Substitutions in a minibinder against a bacterial HPr domain-containing protein

The target was a bacterial HPr domain-containing protein, with the sequence: MEIRQREMVIANRFGLHGRTSAILVETARKFEAEIKLVKDDMEADCKSILDVMSMACTKGTPVSIKASGPDAEEALAALAGLIAEGFGEQ

The starting binder sequence was: LTDAERRAIRAQLLRAVDAFDQHVGPVGDEVRAMRNPRGLELLRRGRTRARQARYWARRDLARTRALVLEAWDYLDQLYEVIAEYDRQ

Backbone model:
């Protein structure tokens, strides 16, 4: 099973809180791939709102997105795009 | 739910409360500097819900989950107050 991965930094002012985490989770759920948000040595299932919120990803936090599955490339591109755009919150 | 599943959910909810506290620390400093009464009230309500969630975590997971989500909702509202203040 091939894993696609991209390293990023949380750029929006308030990072991943309730609303922005919901946007990430809703987008992730559109894909069949397994998608993990990685911070330090911890992983969160991007399809679980409580997992994502539990990561405490504030502005400046280095993260990576790991995706594996039939649509992993598209999933990675979509989530990386959301993070790069700051979830529309700047 | 099995006992193992309950323990996993409890741990996840408590991690979400810990993450809430990590967001609230720096935000609390900003809110106090603004001296905005609505922001201060939202901060207080969010912290109250987080404290209540810790109390209920070993007693009632459904109530814990609701309190965690309420705390995070107050944080979302608080972020909106801060963003609006900065636009003025």
């Amino acid at each position: 099973m091939e894993i696609r991965q991209r390293e990023m930094v949380i750029a929006n002012r308030f990072g991943l809180h309730g609303r922005t985490s919901a946007i990430l989770v809703e987008t992730a759920r559109k894909f069949e791939a397994e998608i993990k948000l990685v911070k330090d040595d911890m992983e969160a299932d991007c399809k679980s709102i409580l997992d994502v919120m539990s990561m405490a990803c504030t502005k400046g936090t280095p993260v990576s997105i790991k995706a594996s599955g039939p649509d992993a490339e598209e999933a990675l591109a979509a989530l990386a795009g959301l993070i790069a755009e700051g979830f529309g919150e700047q | 739910l099995t006992d193992a599943e309950r323990r996993a959910i409890r741990a996840q909810l408590l991690r979400a409360v810990d993450a809430f506290d990590q967001h609230v620390g720096p935000v609390g400093d900003e809110v106090r500097a603004m001296r905005n009464p609505r922001g201060l009230e939202l901060l207080r309500r969010g912290r109250t819900r987080a404290r209540q969630a810790r109390y209920w975590a070993r007693r009632d997971l459904a109530r814990t989950r609701a309190l965690v989500l309420e705390a995070w909702d107050y944080l979302d509202q608080l972020y909106e107050v801060i963003a609006e203040y900065d636009r003025q």

All structures and binding changes described here were predicted by computation, and none was measured.

The first mutant, H23N in helix 1 of the binder, came out behind the starting design in the prediction. H23 had hydrogen-bonded to the backbone of target L16 and rested against target T58. Asparagine lost that bond and only grazed target A56 and T58, probably because its shorter side chain could not span the gap. The starting sequence remained the working design.

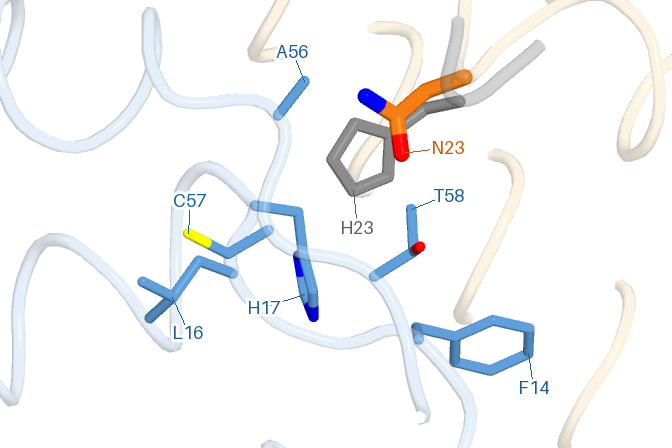
H23N near target L16, A56 and T58, with the old side chain in gray, the new one in orange and target residues in blue. Throughout, dashed lines are the polar contacts of just the one model drawn; the text follows the consensus of the predictions, so the two can differ.

Q12F, also in helix 1, was expected to be a much weaker binder. Q12 had formed hydrogen bonds with target S48 and D51, made a backbone hydrogen bond with S54 and lain against L50. The mutant could not be placed with confidence, so its contacts were unknown. A bulky ring with no hydrogen-bonding groups plausibly suited this largely polar patch poorly.

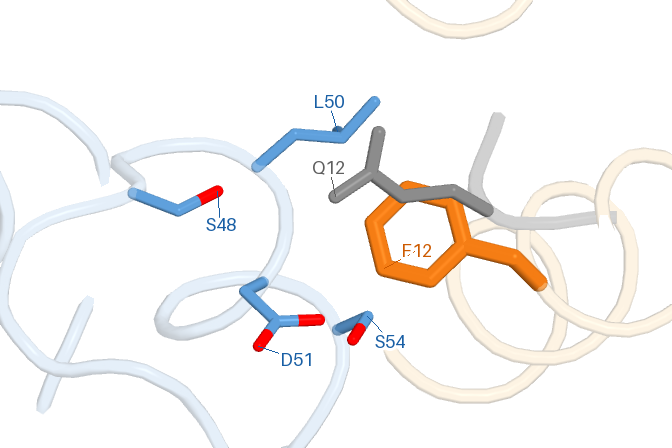
Q12F beside target S48, L50, D51 and S54.

The helix 3 pair R65W and I82L underperformed in silico. Tryptophan settled against target L50, which R65 had only brushed, and leucine kept the contact that I82 had made with target F14. These contacts did not explain the decline, and neither substitution was tested alone.

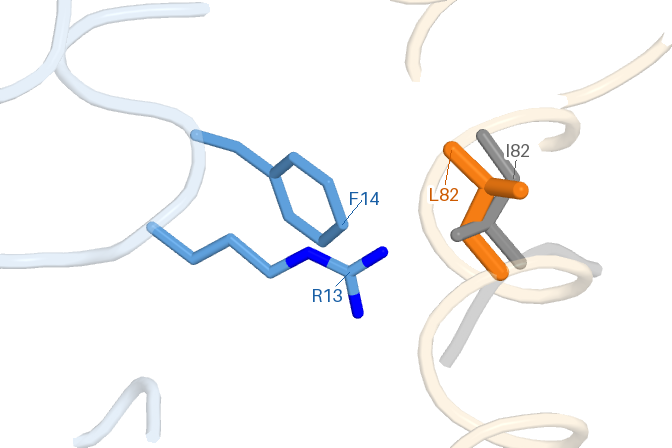
I82L, made together with R65W, near target R13 and F14.

P26E in helix 1 was superior by the score and became the working design. Proline had made no lasting contact with the target, whereas glutamate lay against target T58 and hydrogen-bonded to it. The new contact may have accounted for the gain. Removing proline may also have helped, since it lacks the backbone NH that normally supports a helix.

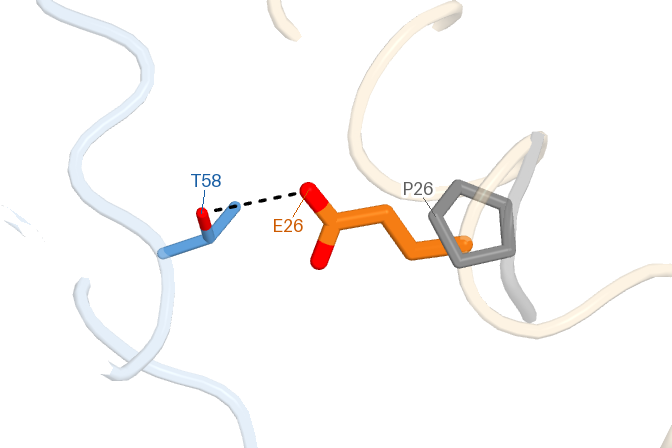
P26E next to target T58.

Combining E26F in helix 1 with W72H in helix 3 put the next mutant far behind in the prediction. F26 still touched target T58 but could not hydrogen-bond to it. W72 had covered target H17 and M53, and the smaller histidine reached only M53, although binder H23 picked up a contact with target H17. Either loss could have mattered, and both substitutions were dropped.

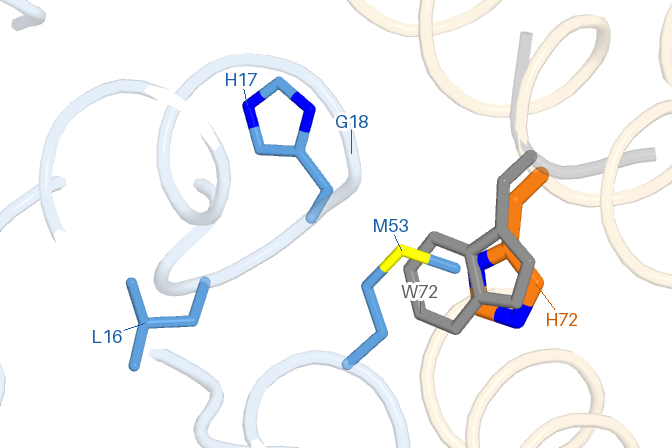
W72H, made together with E26F, near target H17 and M53.

With A16V in helix 1, the design was expected to be a stronger binder. Alanine had offered only a backbone hydrogen bond with target S54, while valine fitted against target L50, M53 and S54. Its extra methyl groups probably filled space beside the nonpolar leucine and methionine. Elsewhere, binder H23 and V27 gained contacts with target H17 and F14, respectively, while binder Q12 lost its backbone bond with target S54 and binder L13 eased away from target L50. A16V joined P26E in the working design.

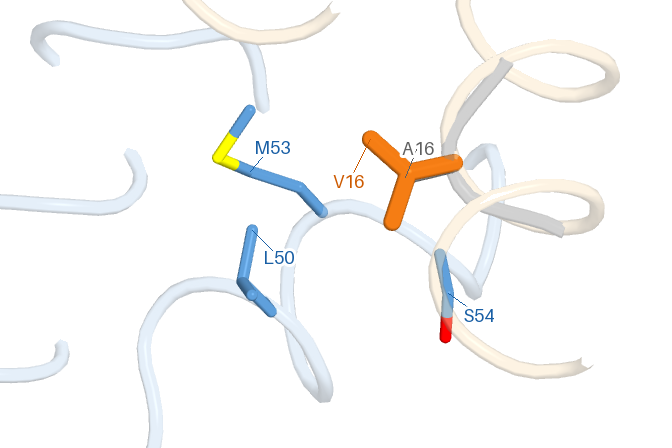
A16V among target L50, M53 and S54.

D21E in helix 1, paired with I82L in helix 3, came out about level in the prediction and was not kept. Neither acidic residue at position 21 engaged the target consistently, and leucine again took over the contact with target F14. This suggested that position 82 tolerated either aliphatic side chain, making R65W the likelier cause of the earlier decline without proving it.

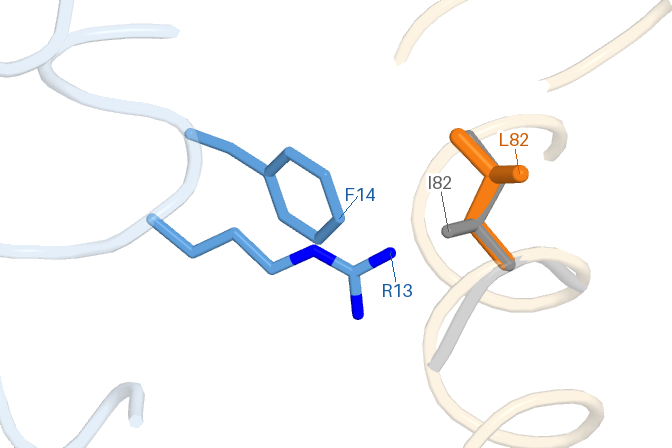
I82L, made together with D21E, near target R13 and F14.

D3P, at the start of helix 1, made no clear difference by the score and was left out. Neither residue held a contact with the target, although binder V27 lost its contact with target F14. Proline is generally easier to accommodate in the first turn of a helix than further along, which may explain the tolerance.

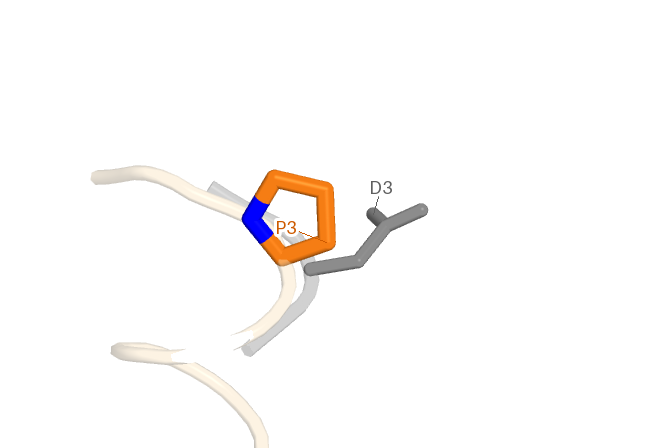
D3P, with no target residue close enough to be drawn.

D76K in helix 3 underperformed severely in silico. D76 had hydrogen-bonded to target H17 and to the backbone of target G18 and R19, while nestling against G18. Lysine kept none of these contacts. A carboxylate is well suited to the exposed backbone NH groups at the start of a helix, where G18 and R19 lay, and a long, positively charged side chain was probably a poor match in both charge and shape.

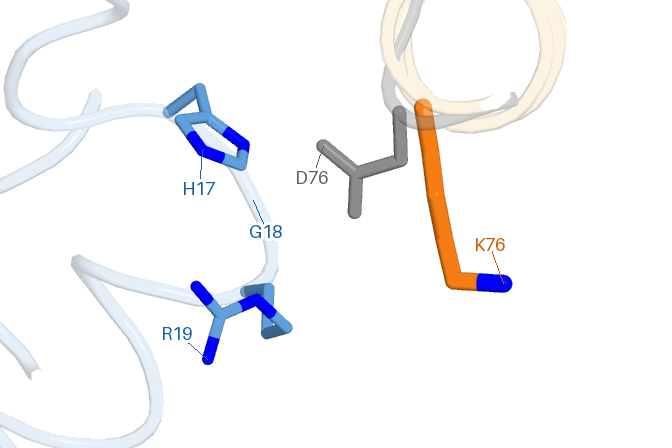
D76K beside target H17, G18 and R19.

The helix 1 mutant L13R was expected to bind about as well as the working design and was not adopted. Leucine and arginine each only skimmed target L50, suggesting a position at the rim of the interface. Binder R15 and R65 gained contacts with target M42 and L50, respectively, with no evident benefit.

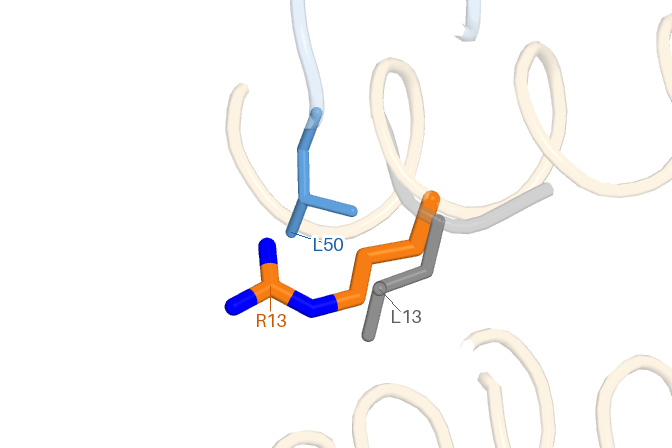
L13R near target L50.

V68I in helix 3 was roughly equivalent by the score, so valine stayed. Neither side chain had a persistent contact with the target, and the binder apparently had room for the extra carbon.

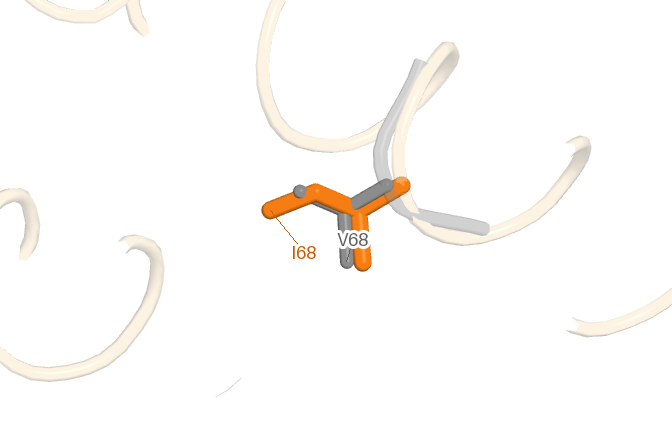
V68I, with no target residue near enough to appear.

W72F performed much like the working design in silico. Phenylalanine preserved the packing against target H17 and M53, while binder L13 and R65 gained contacts with target L50. A single nonpolar aromatic ring therefore seemed sufficient here, although the working design kept tryptophan.

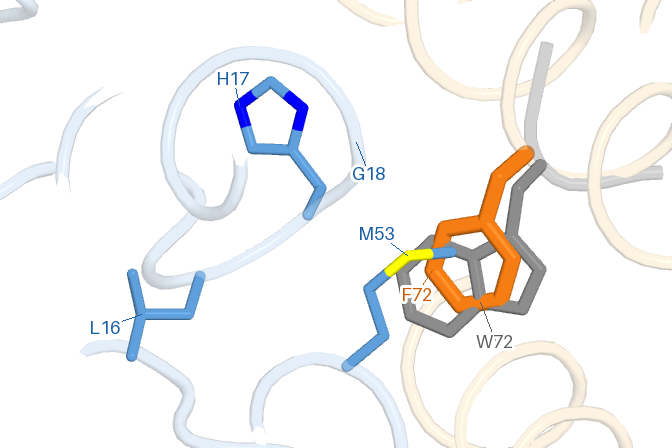
W72F alongside target H17 and M53.

A19N in helix 1 was inferior by the score. Alanine had sat against target S54 and A56. Asparagine kept the A56 contact and added hydrogen bonds to the backbone of target M53 and S54, but its binder neighbors lost packing: V16 with target L50, Q22 with target A56, and H23 with target H17. New contacts from binder L13 to target L50 and from binder D76 to target R19 did not compensate. The larger side chain may have disturbed the close fit of helix 1.

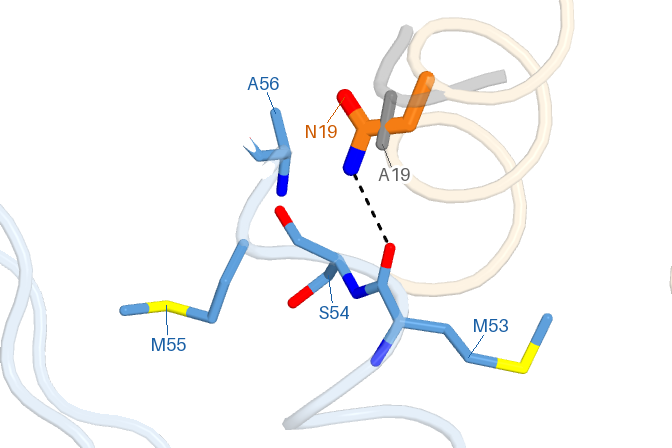
A19N beside target M53, S54 and A56.

D76N fell far behind the working design in the prediction. Although nearly the same size as aspartate, asparagine lost the hydrogen bonds to target H17, G18 and R19 and made only glancing contact with H17 and R19. This pointed to a need for the carboxylate itself, with its negative charge and two accepting oxygens.

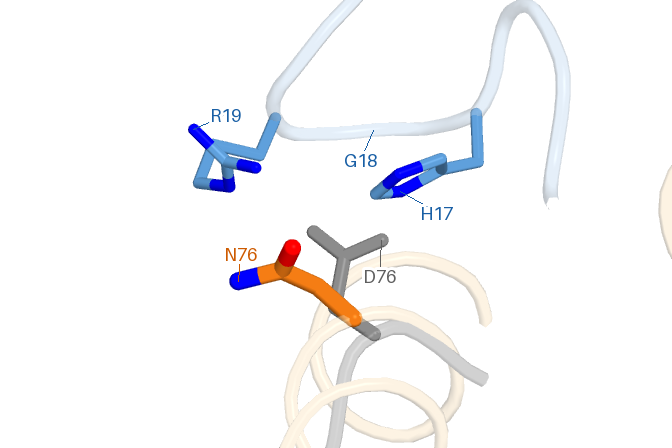
D76N near target H17, G18 and R19.

Q12R left the expected binding essentially unchanged and was not carried forward. In the working design, Q12 lay against target L50 and hydrogen-bonded to target D51. Arginine packed against both and formed a salt bridge with D51. Unlike phenylalanine, it offered a flexible stem and a polar tip, which probably let it fill the same role as glutamine.

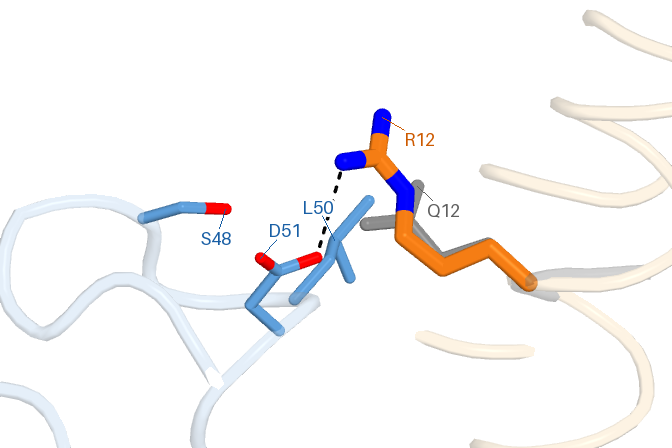
Q12R beside target S48, L50 and D51.

The double mutant E26Q and D76T was far inferior by the score. E26 by now only packed against target T58, and glutamine did the same. T76 retained a hydrogen bond to the backbone of target G18 but lost those to H17 and R19. Given the other results at position 76, D76T was the likelier cause, although this mutant did not isolate it.

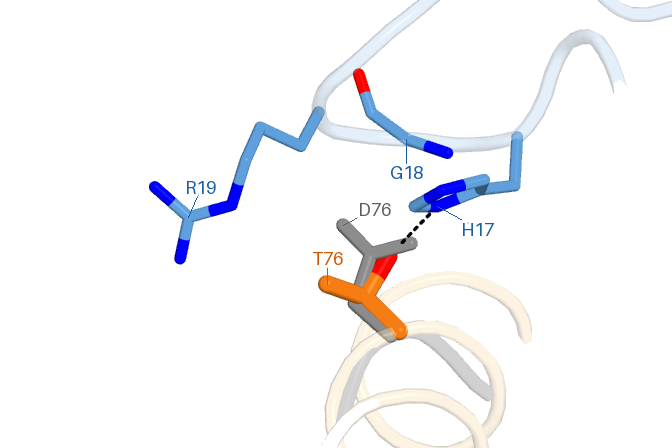
D76T, made together with E26Q, near target H17, G18 and R19.

H23Q was expected to be a weaker binder. Glutamine preserved the hydrogen bond to the backbone of target L16 but not the packing against target H17 and T58. Binder Q22 and E26 also lost their respective contacts with target A56 and T58, while binder R65 and D76 gained packing with target L50 and R19. Taken with H23N, this suggested that the flat histidine ring contributed something beyond its hydrogen bond.

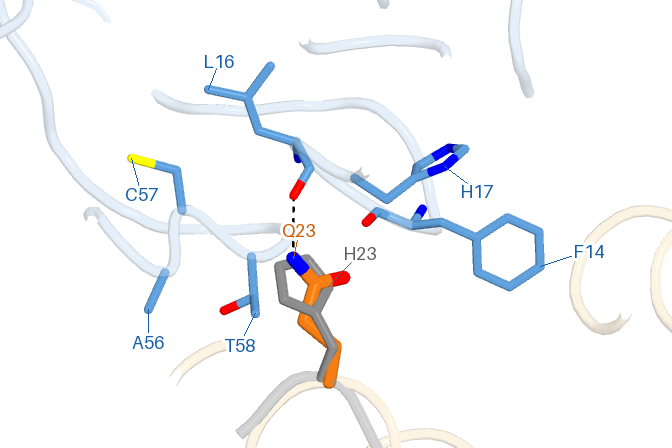
H23Q among target L16, H17, A56 and T58.

Together, W72Y and Y79N in helix 3 underperformed by a wide margin in silico. Y72 still covered target H17 and M53. Y79 had lain against target F14 and H17, but asparagine reached only F14, and binder H23 also lost contact with target H17. Losing the ring at position 79 was a plausible cause, though a penalty from the new hydroxyl at 72 could not be excluded.

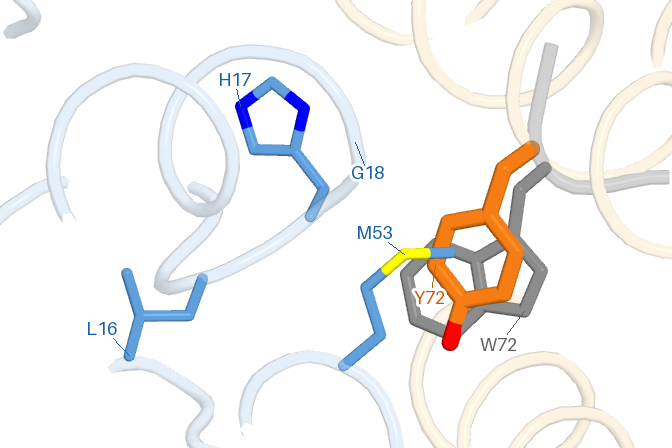
W72Y, made together with Y79N, near target H17 and M53.

Q22V and G28I, both in helix 1, came out ahead in the prediction and were kept. Valine rested against target A56 as glutamine had, position 28 made no sustained target contact before or after, and binder H23 lost its packing with target H17. The contacts therefore did not explain the gain. Valine may have been a better nonpolar partner for A56, or replacing glycine may have steadied the helix, but the two effects were not separated.

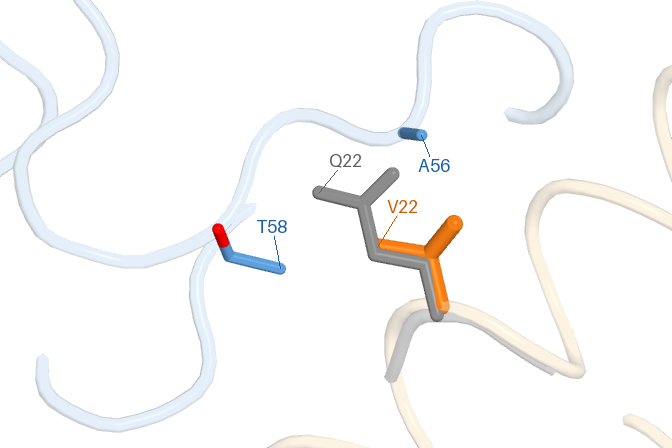
Q22V, made together with G28I, near target A56 and T58.

The best design overall carried A16V, Q22V, P26E and G28I. It was far superior to the start by the score, and its interface was predicted with confidence. Its sequence was: LTDAERRAIRAQLLRVVDAFDVHVGEVIDEVRAMRNPRGLELLRRGRTRARQARYWARRDLARTRALVLEAWDYLDQLYEVIAEYDRQ

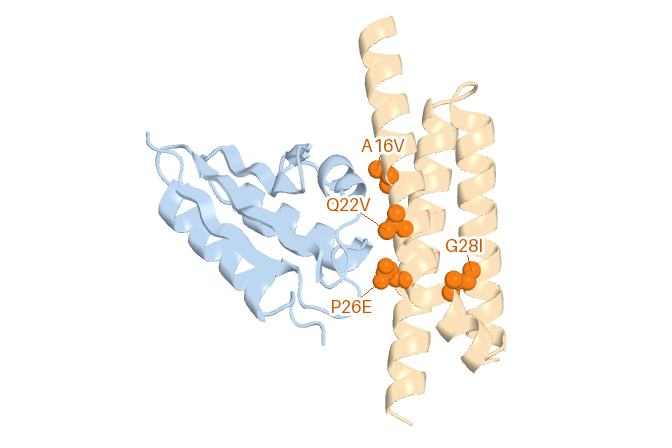
The final complex, with the target in pale blue, the binder in pale orange and side chains that differ from the start as orange spheres.

In binder helix 3, the predictions most clearly favored aspartate at 76, hydrogen-bonded to target H17 and the backbone of G18 and R19. Every mutant that replaced it fell far behind. They also favored aromatic rings on either side: tryptophan or phenylalanine at 72 over target H17 and M53, and probably tyrosine at 79 over target F14 and H17. Isoleucine or leucine at 82 appeared to suit target F14. Binder E30 and D86 formed salt bridges with target R13, but neither was varied, so their importance was untested.

In binder helix 1, the predictions favored glutamine or arginine at 12 for target D51, valine at 16 against target L50, M53 and S54, a small residue at 19, and histidine at 23 for the backbone of target L16. Glutamate was preferred to proline at 26, beside target T58, and V22 and I28 were favored as a pair. The changes to avoid were phenylalanine at 12, asparagine at 19, an amide in place of the ring at 23, and any loss of the carboxylate at 76.